# Editing a minibinder against a Heterotrichida zinc-finger protein

A tyrosine near the C-terminus of the target, a zinc-finger domain-containing protein from Heterotrichida, marks one end of a long helical site that mixes leucines with polar and charged side chains. A 92-residue minibinder meets this site with its second and third helices.

Target sequence: MGKCHHCGTARHLFGCFPPAGCDVKYCEHCLKAHYHEDIMSKINELATWVCPYKQNKCLCPACGVRNLKIYCADRNEDVIQSALDHNANLMIHLNSHRGNMARQDHELYLKVIYENLKKLAKLADYYKKEEKGN

Starting binder sequence: MEEFREFLEEFKERLSKIKERRKRKRKRSSSRSEAMFRILGMMIRQMNLLMKLLSNILEEEDSEETERRARMIKKAMLLLLEIAERFLDLMD

The two are predicted to dock like this:
Amino acid sequence: MGKCHHCGTARHLFGCFPPAGCDVKYCEHCLKAHYHEDIMSKINELATWVCPYKQNKCLCPACGVRNLKIYCADRNEDVIQSALDHNANLMIHLNSHRGNMARQDHELYLKVIYENLKKLAKLADYYKKEEKGN
Amino acid sequence: MEEFREFLEEFKERLSKIKERRKRKRKRSSSRSEAMFRILGMMIRQMNLLMKLLSNILEEEDSEETERRARMIKKAMLLLLEIAERFLDLMD
């Protein structure tokens, strides 16, 4: 019995159907509380279910800290836009669930939000260098 | 915490000016400017979300922890303002 990717509790877990190749699994509580998914109503359709991690919508503190290692020193506006979309989702999550997460997790999310804005600043720096005639 | 309420009012004014400047840029089309225009829109959305976050913190009971979170949000809001102004300057 594994642990829920979001909360770390050892419980019955749900994941993408094995041919999809996702190793990440979630408990029913986290799917309902944080992702607004009623997985029990979908239990007969699990072969087609795609988890939040695979959809790049995971809101767990680890994913917020770990997965946005993006430098935009010289390109790739699509990656920056994806990081800003994720940033907005983190902000929406914090606004919606103020009392249901540890205060240390709040600070971790805020740090991730700030780091993503620093990536945007690097994009502005890139455009400025290009304009100066490089 | 009163310093953050004052900051929030100042931030609203600066955001309004950024929205106005962006609106004027809509009439000056180029392919590179289209990407910057879209990114500016995303930044404005995040400024609004951060204002709501700060407003929510200000409704909580005062503590060292809530003040620390407010400072972190203010820091993000200030960085975002700076970046938005730099993008607007580049689109001139």
């Amino acid at each position: 019995m594994g642990k829920c990717h979001h909360c770390g509790t050892a419980r019955h877990l749900f994941g993408c159907f094995p041919p999809a190749g996702c190793d990440v699994k979630y408990c029913e509580h986290c799917l309902k509380a944080h992702y607004h998914e009623d997985i029990m109503s979908k239990i007969n359709e699990l072969a087609t279910w795609v988890c939040p991690y695979k959809q790049n919508k995971c809101l767990c503190p680890a994913c917020g800290v770990r997965n946005l290692k993006i430098y935009c020193a010289d390109r790739n506006e699509d990656v920056i836009q994806s990081a800003l979309d994720h940033n907005a989702n983190l902000m929406i999550h914090l606004n919606s669930h103020r009392g249901n997460m540890a205060r240390q997790d709040h600070e971790l999310y805020l740090k991730v939000i700030y780091e993503n804005l620093k990536k945007l600043a690097k994009l502005a720096d890139y455009y400025k260098k290009e304009e100066k005639g490089n | 915490m009163e310093e953050f309420r004052e900051f929030l009012e100042e931030f609203k004014e600066r955001l309004s000016k950024i929205k106005e400047r962006r609106k004027r840029k809509r009439k000056r089309s180029s392919s590179r400017s289209e990407a910057m225009f879209r990114i500016l829109g995303m930044m404005i959305r995040q400024m609004n979300l951060l204002m709501k976050l700060l407003s929510n913190i200000l409704e909580e009971e005062d503590s060292e922890e809530t003040e620390r979170r407010a400072r972190m949000i203010k820091k993000a809001m200030l960085l975002l303002l700076e970046i938005a102004e730099r993008f607007l300057d580049l689109m001139d």

All structures and outcomes here are computed, and none is confirmed by experiment. Each trial edits the parent sequence, meaning the best binder design so far.

## Trial 1: K52F

The predicted effect of K52F on binding, judged against the parent sequence, is neutral. Lysine and phenylalanine at this helix 2 position both rest against target N95, so the ring finds no new partner. The edit is not kept.

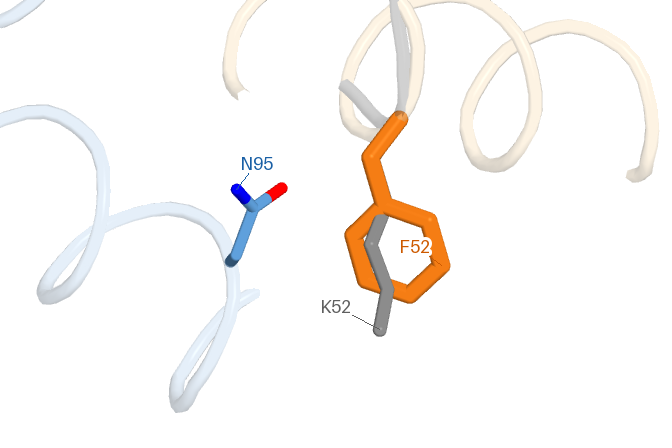
K52F beside target N95, with the old side chain in gray, the new one in orange and the target in blue. Only one of the repeated predictions is pictured each time, with dashes for its possible hydrogen bonds; the text goes by what most predictions agree on, which may be fewer bonds.

## Trial 2: I39F+F87Y

Computationally, the binder carrying I39F+F87Y binds favorably compared with the parent sequence. On helix 2, I39 only grazes the target, whereas F39 lies against target E77, I80, Q81 and L84. On helix 3, Y87 trades contact with target L123 and Y127 for I80, keeps A124, and hydrogen-bonds to the L120 backbone.

The larger side chain at 39 plausibly fills a gap while the hydroxyl at 87 anchors its ring, though this trial cannot divide the credit. Both edits are carried forward.

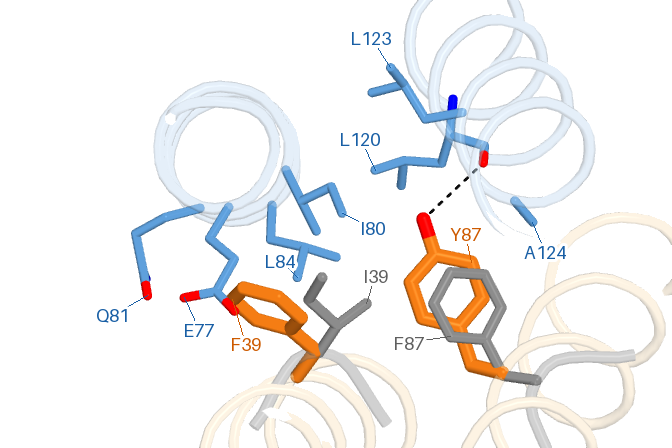
I39F+F87Y among target E77, I80, Q81, L84, L120, L123 and A124.

## Trial 3: R69Y

The R69Y variant and the parent sequence are predicted to bind about equally. Binder R69, on helix 3, touches target H106, E107 and L110 but sits near the like charge of R103. Tyrosine removes that pairing and touches target R98 and H106, so the relief may be offset by lost contact. The parent sequence stands.

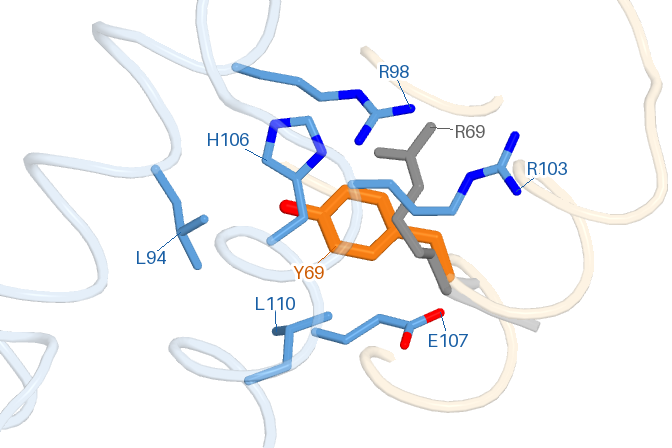
R69Y with target L94, R98, R103, H106, E107 and L110.

## Trial 4: M36Q

Applied to this binder, M36Q is predicted to be highly detrimental to binding. The helix 2 methionine leans on target Y127, while glutamine hydrogen-bonds to target E131 instead. Binder R32 also loses its contact with Y127 and its salt bridge to E131. A hydrogen bond appears to be poor compensation for uncovering the aromatic ring, and the edit is dropped.

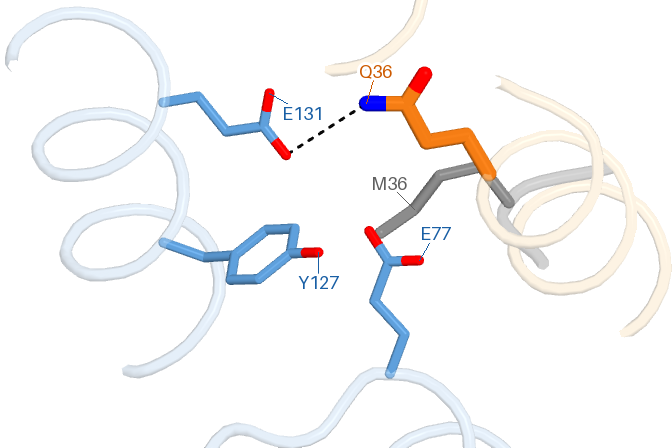
M36Q with target E77, Y127 and E131.

## Trial 5: F39V

The F39V edit seems to hurt predicted binding badly. Phenylalanine spans target E77, I80, Q81 and L84, but the short valine reaches only L84, and binder Y87 loses touch with target I80. This suggests that the ring at 39 matters in its own right. F39 stays.

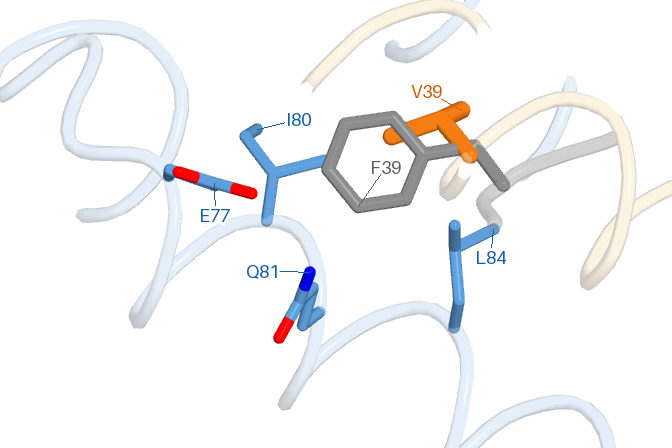
F39V facing target E77, I80, Q81 and L84.

## Trial 6: F39Y+R69K

Judged against the parent sequence, the computed effect of F39Y+R69K is neutral. Y39 keeps a ring against target I80 and L84, gives up Q81 and hydrogen-bonds to the E77 backbone. K69 remains positive and, of arginine's target partners, retains only H106. Either ring seems acceptable at 39, at least in this pairing. Neither edit is kept.

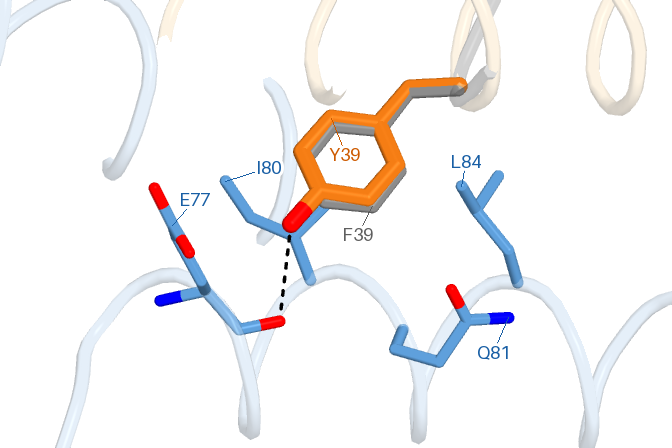
F39Y facing target E77, I80, Q81 and L84.

## Trial 7: M36L+K75E

In the prediction, the binder carrying M36L+K75E binds comparably to the parent sequence. Leucine preserves methionine's nonpolar contact with target Y127, which probably explains why it is tolerated. On helix 3, K75 lies along target Y114, while E75 hardly reaches it, at no evident cost. The parent sequence is unchanged.

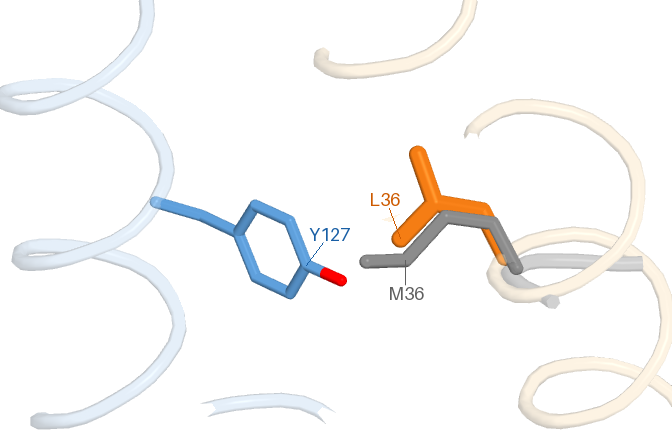
M36L next to target Y127.

## Trial 8: K75R

Set against the parent sequence, the K75R variant is expected to bind about the same. Arginine, like lysine, is long and positive, and it keeps the contact with target Y114. Binder R32 loses its salt bridge to target E131 with little apparent consequence. K75 stays.

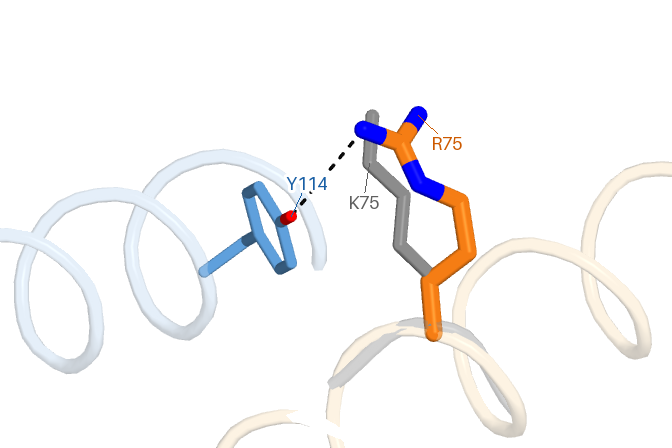
K75R next to target Y114.

## Trial 9: M42Q+R69I

M42Q+R69I is predicted to be beneficial for binding the target. On helix 2, M42 touches target Q81, L84 and D85; glutamine keeps L84 and forms a hydrogen bond to Q81. I69 stays against target H106 and removes the positive charge near target R103.

The gain could come from the polar match, the reduced repulsion or both, although removing the charge with R69Y is not enough alone. Both edits are carried forward.

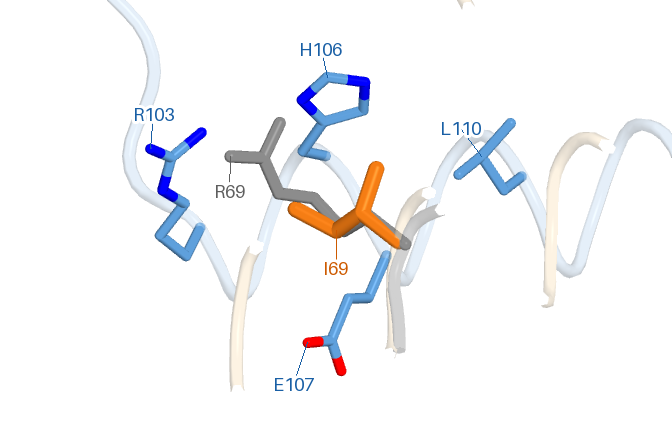
R69I with target R103, H106, E107 and L110.

## Trial 10: L49I+E65R

In the model, L49I+E65R seems to hurt binding severely. L49, on helix 2, contacts target M91 and I92, and its backbone hydrogen-bonds to target N95. Isoleucine retains only M91, and binder K52 and L53 also lose interactions with N95. On helix 3, R65 touches target R103 as glutamate does, but with the charge reversed.

Branching near the backbone at 49 may spoil the fit, and a positive charge at 65 may be unwelcome. The two are not tested apart, and both are dropped.

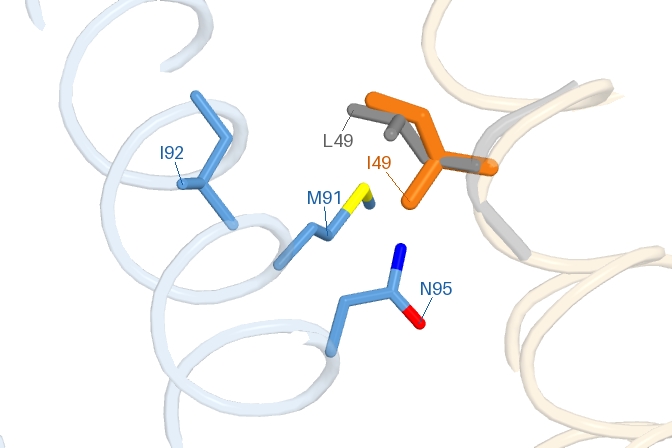
L49I with target M91, I92 and N95.

## Trial 11: M36F

The modelled effect of M36F on binding is an improvement over the parent sequence. Phenylalanine meets target Y127 as methionine does, probably offering the ring a broader, more rigid surface. Binder Y87 now also touches Y127 and hydrogen-bonds to the backbone of target A124, while binder Q46 gains contact with target N87. The edit is carried forward.

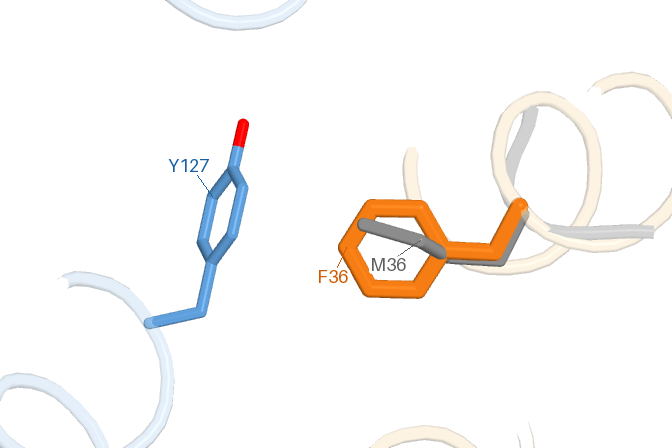
M36F next to target Y127.

## Trial 12: E65D

Computationally, the binder carrying E65D is on a par with the parent sequence. Aspartate is shorter but keeps both the negative charge and the contact with target R103, so the extra reach seems unnecessary. E65 stays.

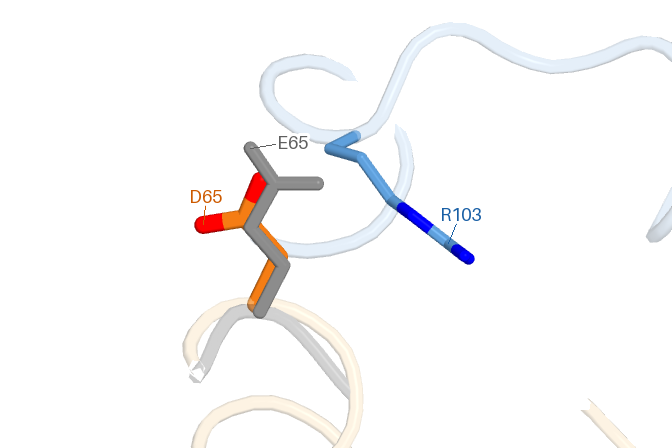
E65D next to target R103.

## Trial 13: F36R

The F36R variant is predicted to bind more weakly than the parent sequence. Arginine leaves target Y127 for a salt bridge with target E131. Binder R32 also comes off Y127, and binder Y87 loses its hydrogen bond to the target L120 backbone. As with glutamine here, a polar link apparently cannot replace nonpolar contact with the tyrosine. F36 stays.

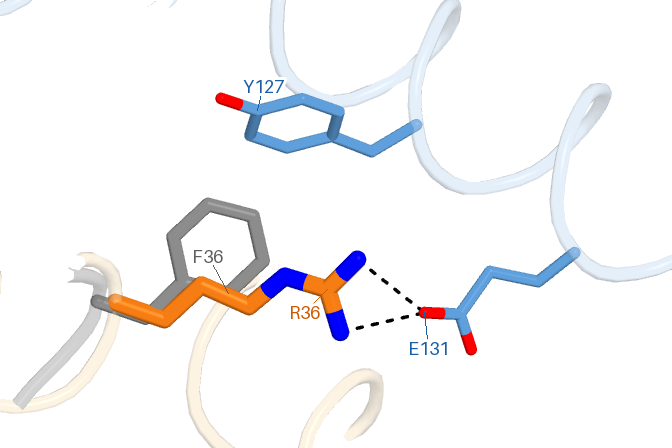
F36R with target Y127 and E131.

## Trial 14: I57V+R86Q

Applied to this binder, I57V+R86Q is predicted to be neutral for binding. Position 57, on helix 2, only skims the target near H106 with either side chain. On helix 3, Q86 keeps arginine's contact with target A124 but loses the salt bridge to D125, which therefore looks dispensable. Neither edit is kept.

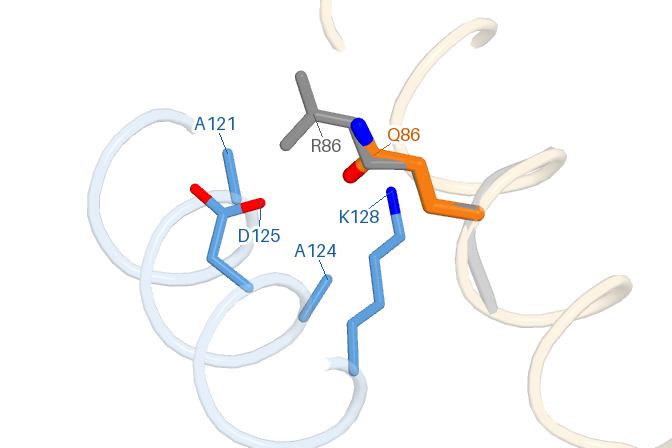
R86Q with target A121, A124, D125 and K128.

## Trial 15: Q42Y+L80V

Q42Y+L80V seems to weaken computed binding sharply. Tyrosine lies across target Q81, L84 and D85 but lacks glutamine's hydrogen bond to Q81. On helix 3, L80 rests on target L117, which valine scarcely reaches. Binder Y87 also loses its links to target I80 and L120, and a new salt bridge from binder R45 to target D85 does not rescue the design. Bulk at 42, a gap at 80 or both could be responsible. The edits are dropped.

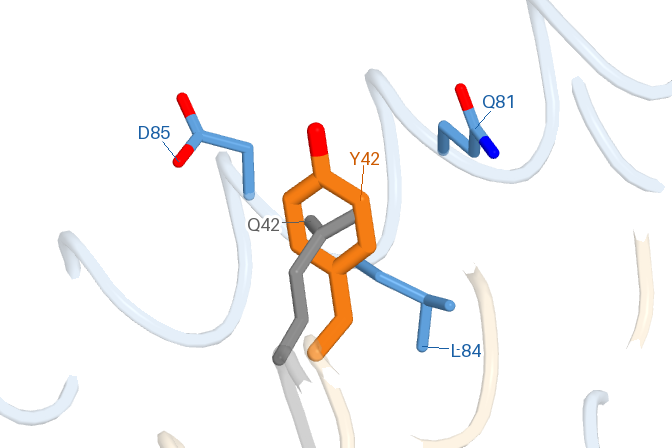
Q42Y with target Q81, L84 and D85.

## Trial 16: A76S+I83V

The predicted effect of A76S+I83V, judged against the parent sequence, is neutral. Both positions are on helix 3. Alanine and serine at 76 each just brush the target around Y114 and L117. V83 keeps target L120 and A121 but loses isoleucine's contact with L117, a trim that seems tolerable here. Neither edit is kept.

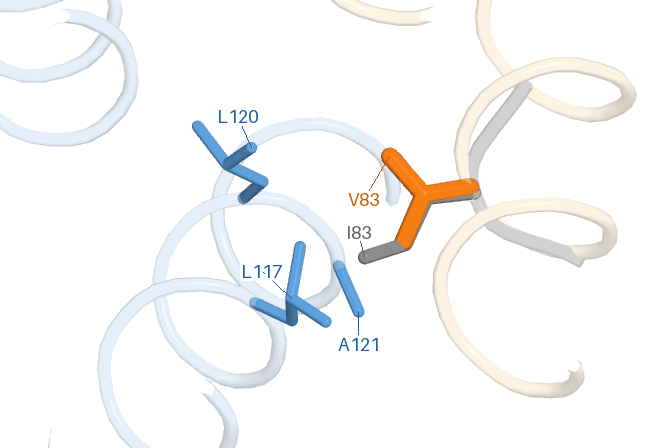
I83V with target L117, L120 and A121.

## Final design: M36F+I39F+M42Q+R69I+F87Y

The best design is the one made in trial 11. It is predicted to bind far better than the starting binder, and its interface is modelled with confidence.

Final binder sequence: MEEFREFLEEFKERLSKIKERRKRKRKRSSSRSEAFFRFLGQMIRQMNLLMKLLSNILEEEDSEETERIARMIKKAMLLLLEIAERYLDLMD

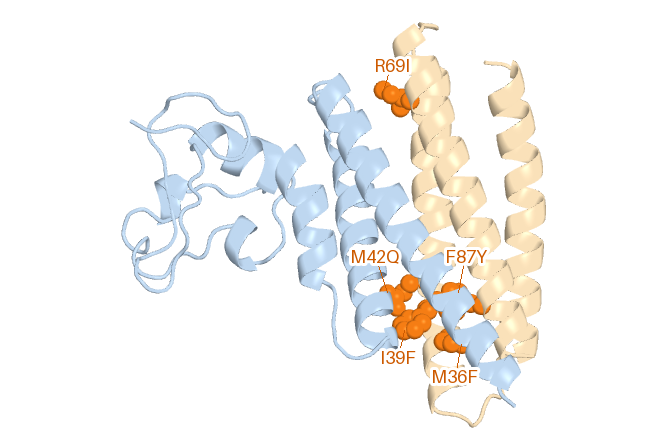
The whole final complex, with the target in pale blue, the binder in pale orange and side chains that differ from the start as orange spheres.

## What this target wants from a binder

The predictions favor aromatic side chains at binder positions 36, 39 and 87. Position 36 needs a nonpolar partner for target Y127, with phenylalanine the best of those tried. Position 39 suits a ring that reaches target I80 and L84. Tyrosine at 87 adds hydrogen bonds to the target backbone, though it is never tested alone.

Along the rest of the site, the models favor binder Q42, bonded to target Q81, together with an uncharged I69 near target R103 and H106. They also support keeping leucine at 49 against target M91, leucine at 80 against target L117, and an acidic residue at 65, although this evidence comes mostly from paired edits. Binder positions 52, 57, 75, 76, 83 and 86 tolerate the substitutions tried without gaining from them.

The predictions argue against polar side chains at 36, a small one at 39, and the combinations L49I+E65R and Q42Y+L80V. Each gives up close nonpolar contact, and new hydrogen bonds or salt bridges, where they form, do not appear to repay the loss.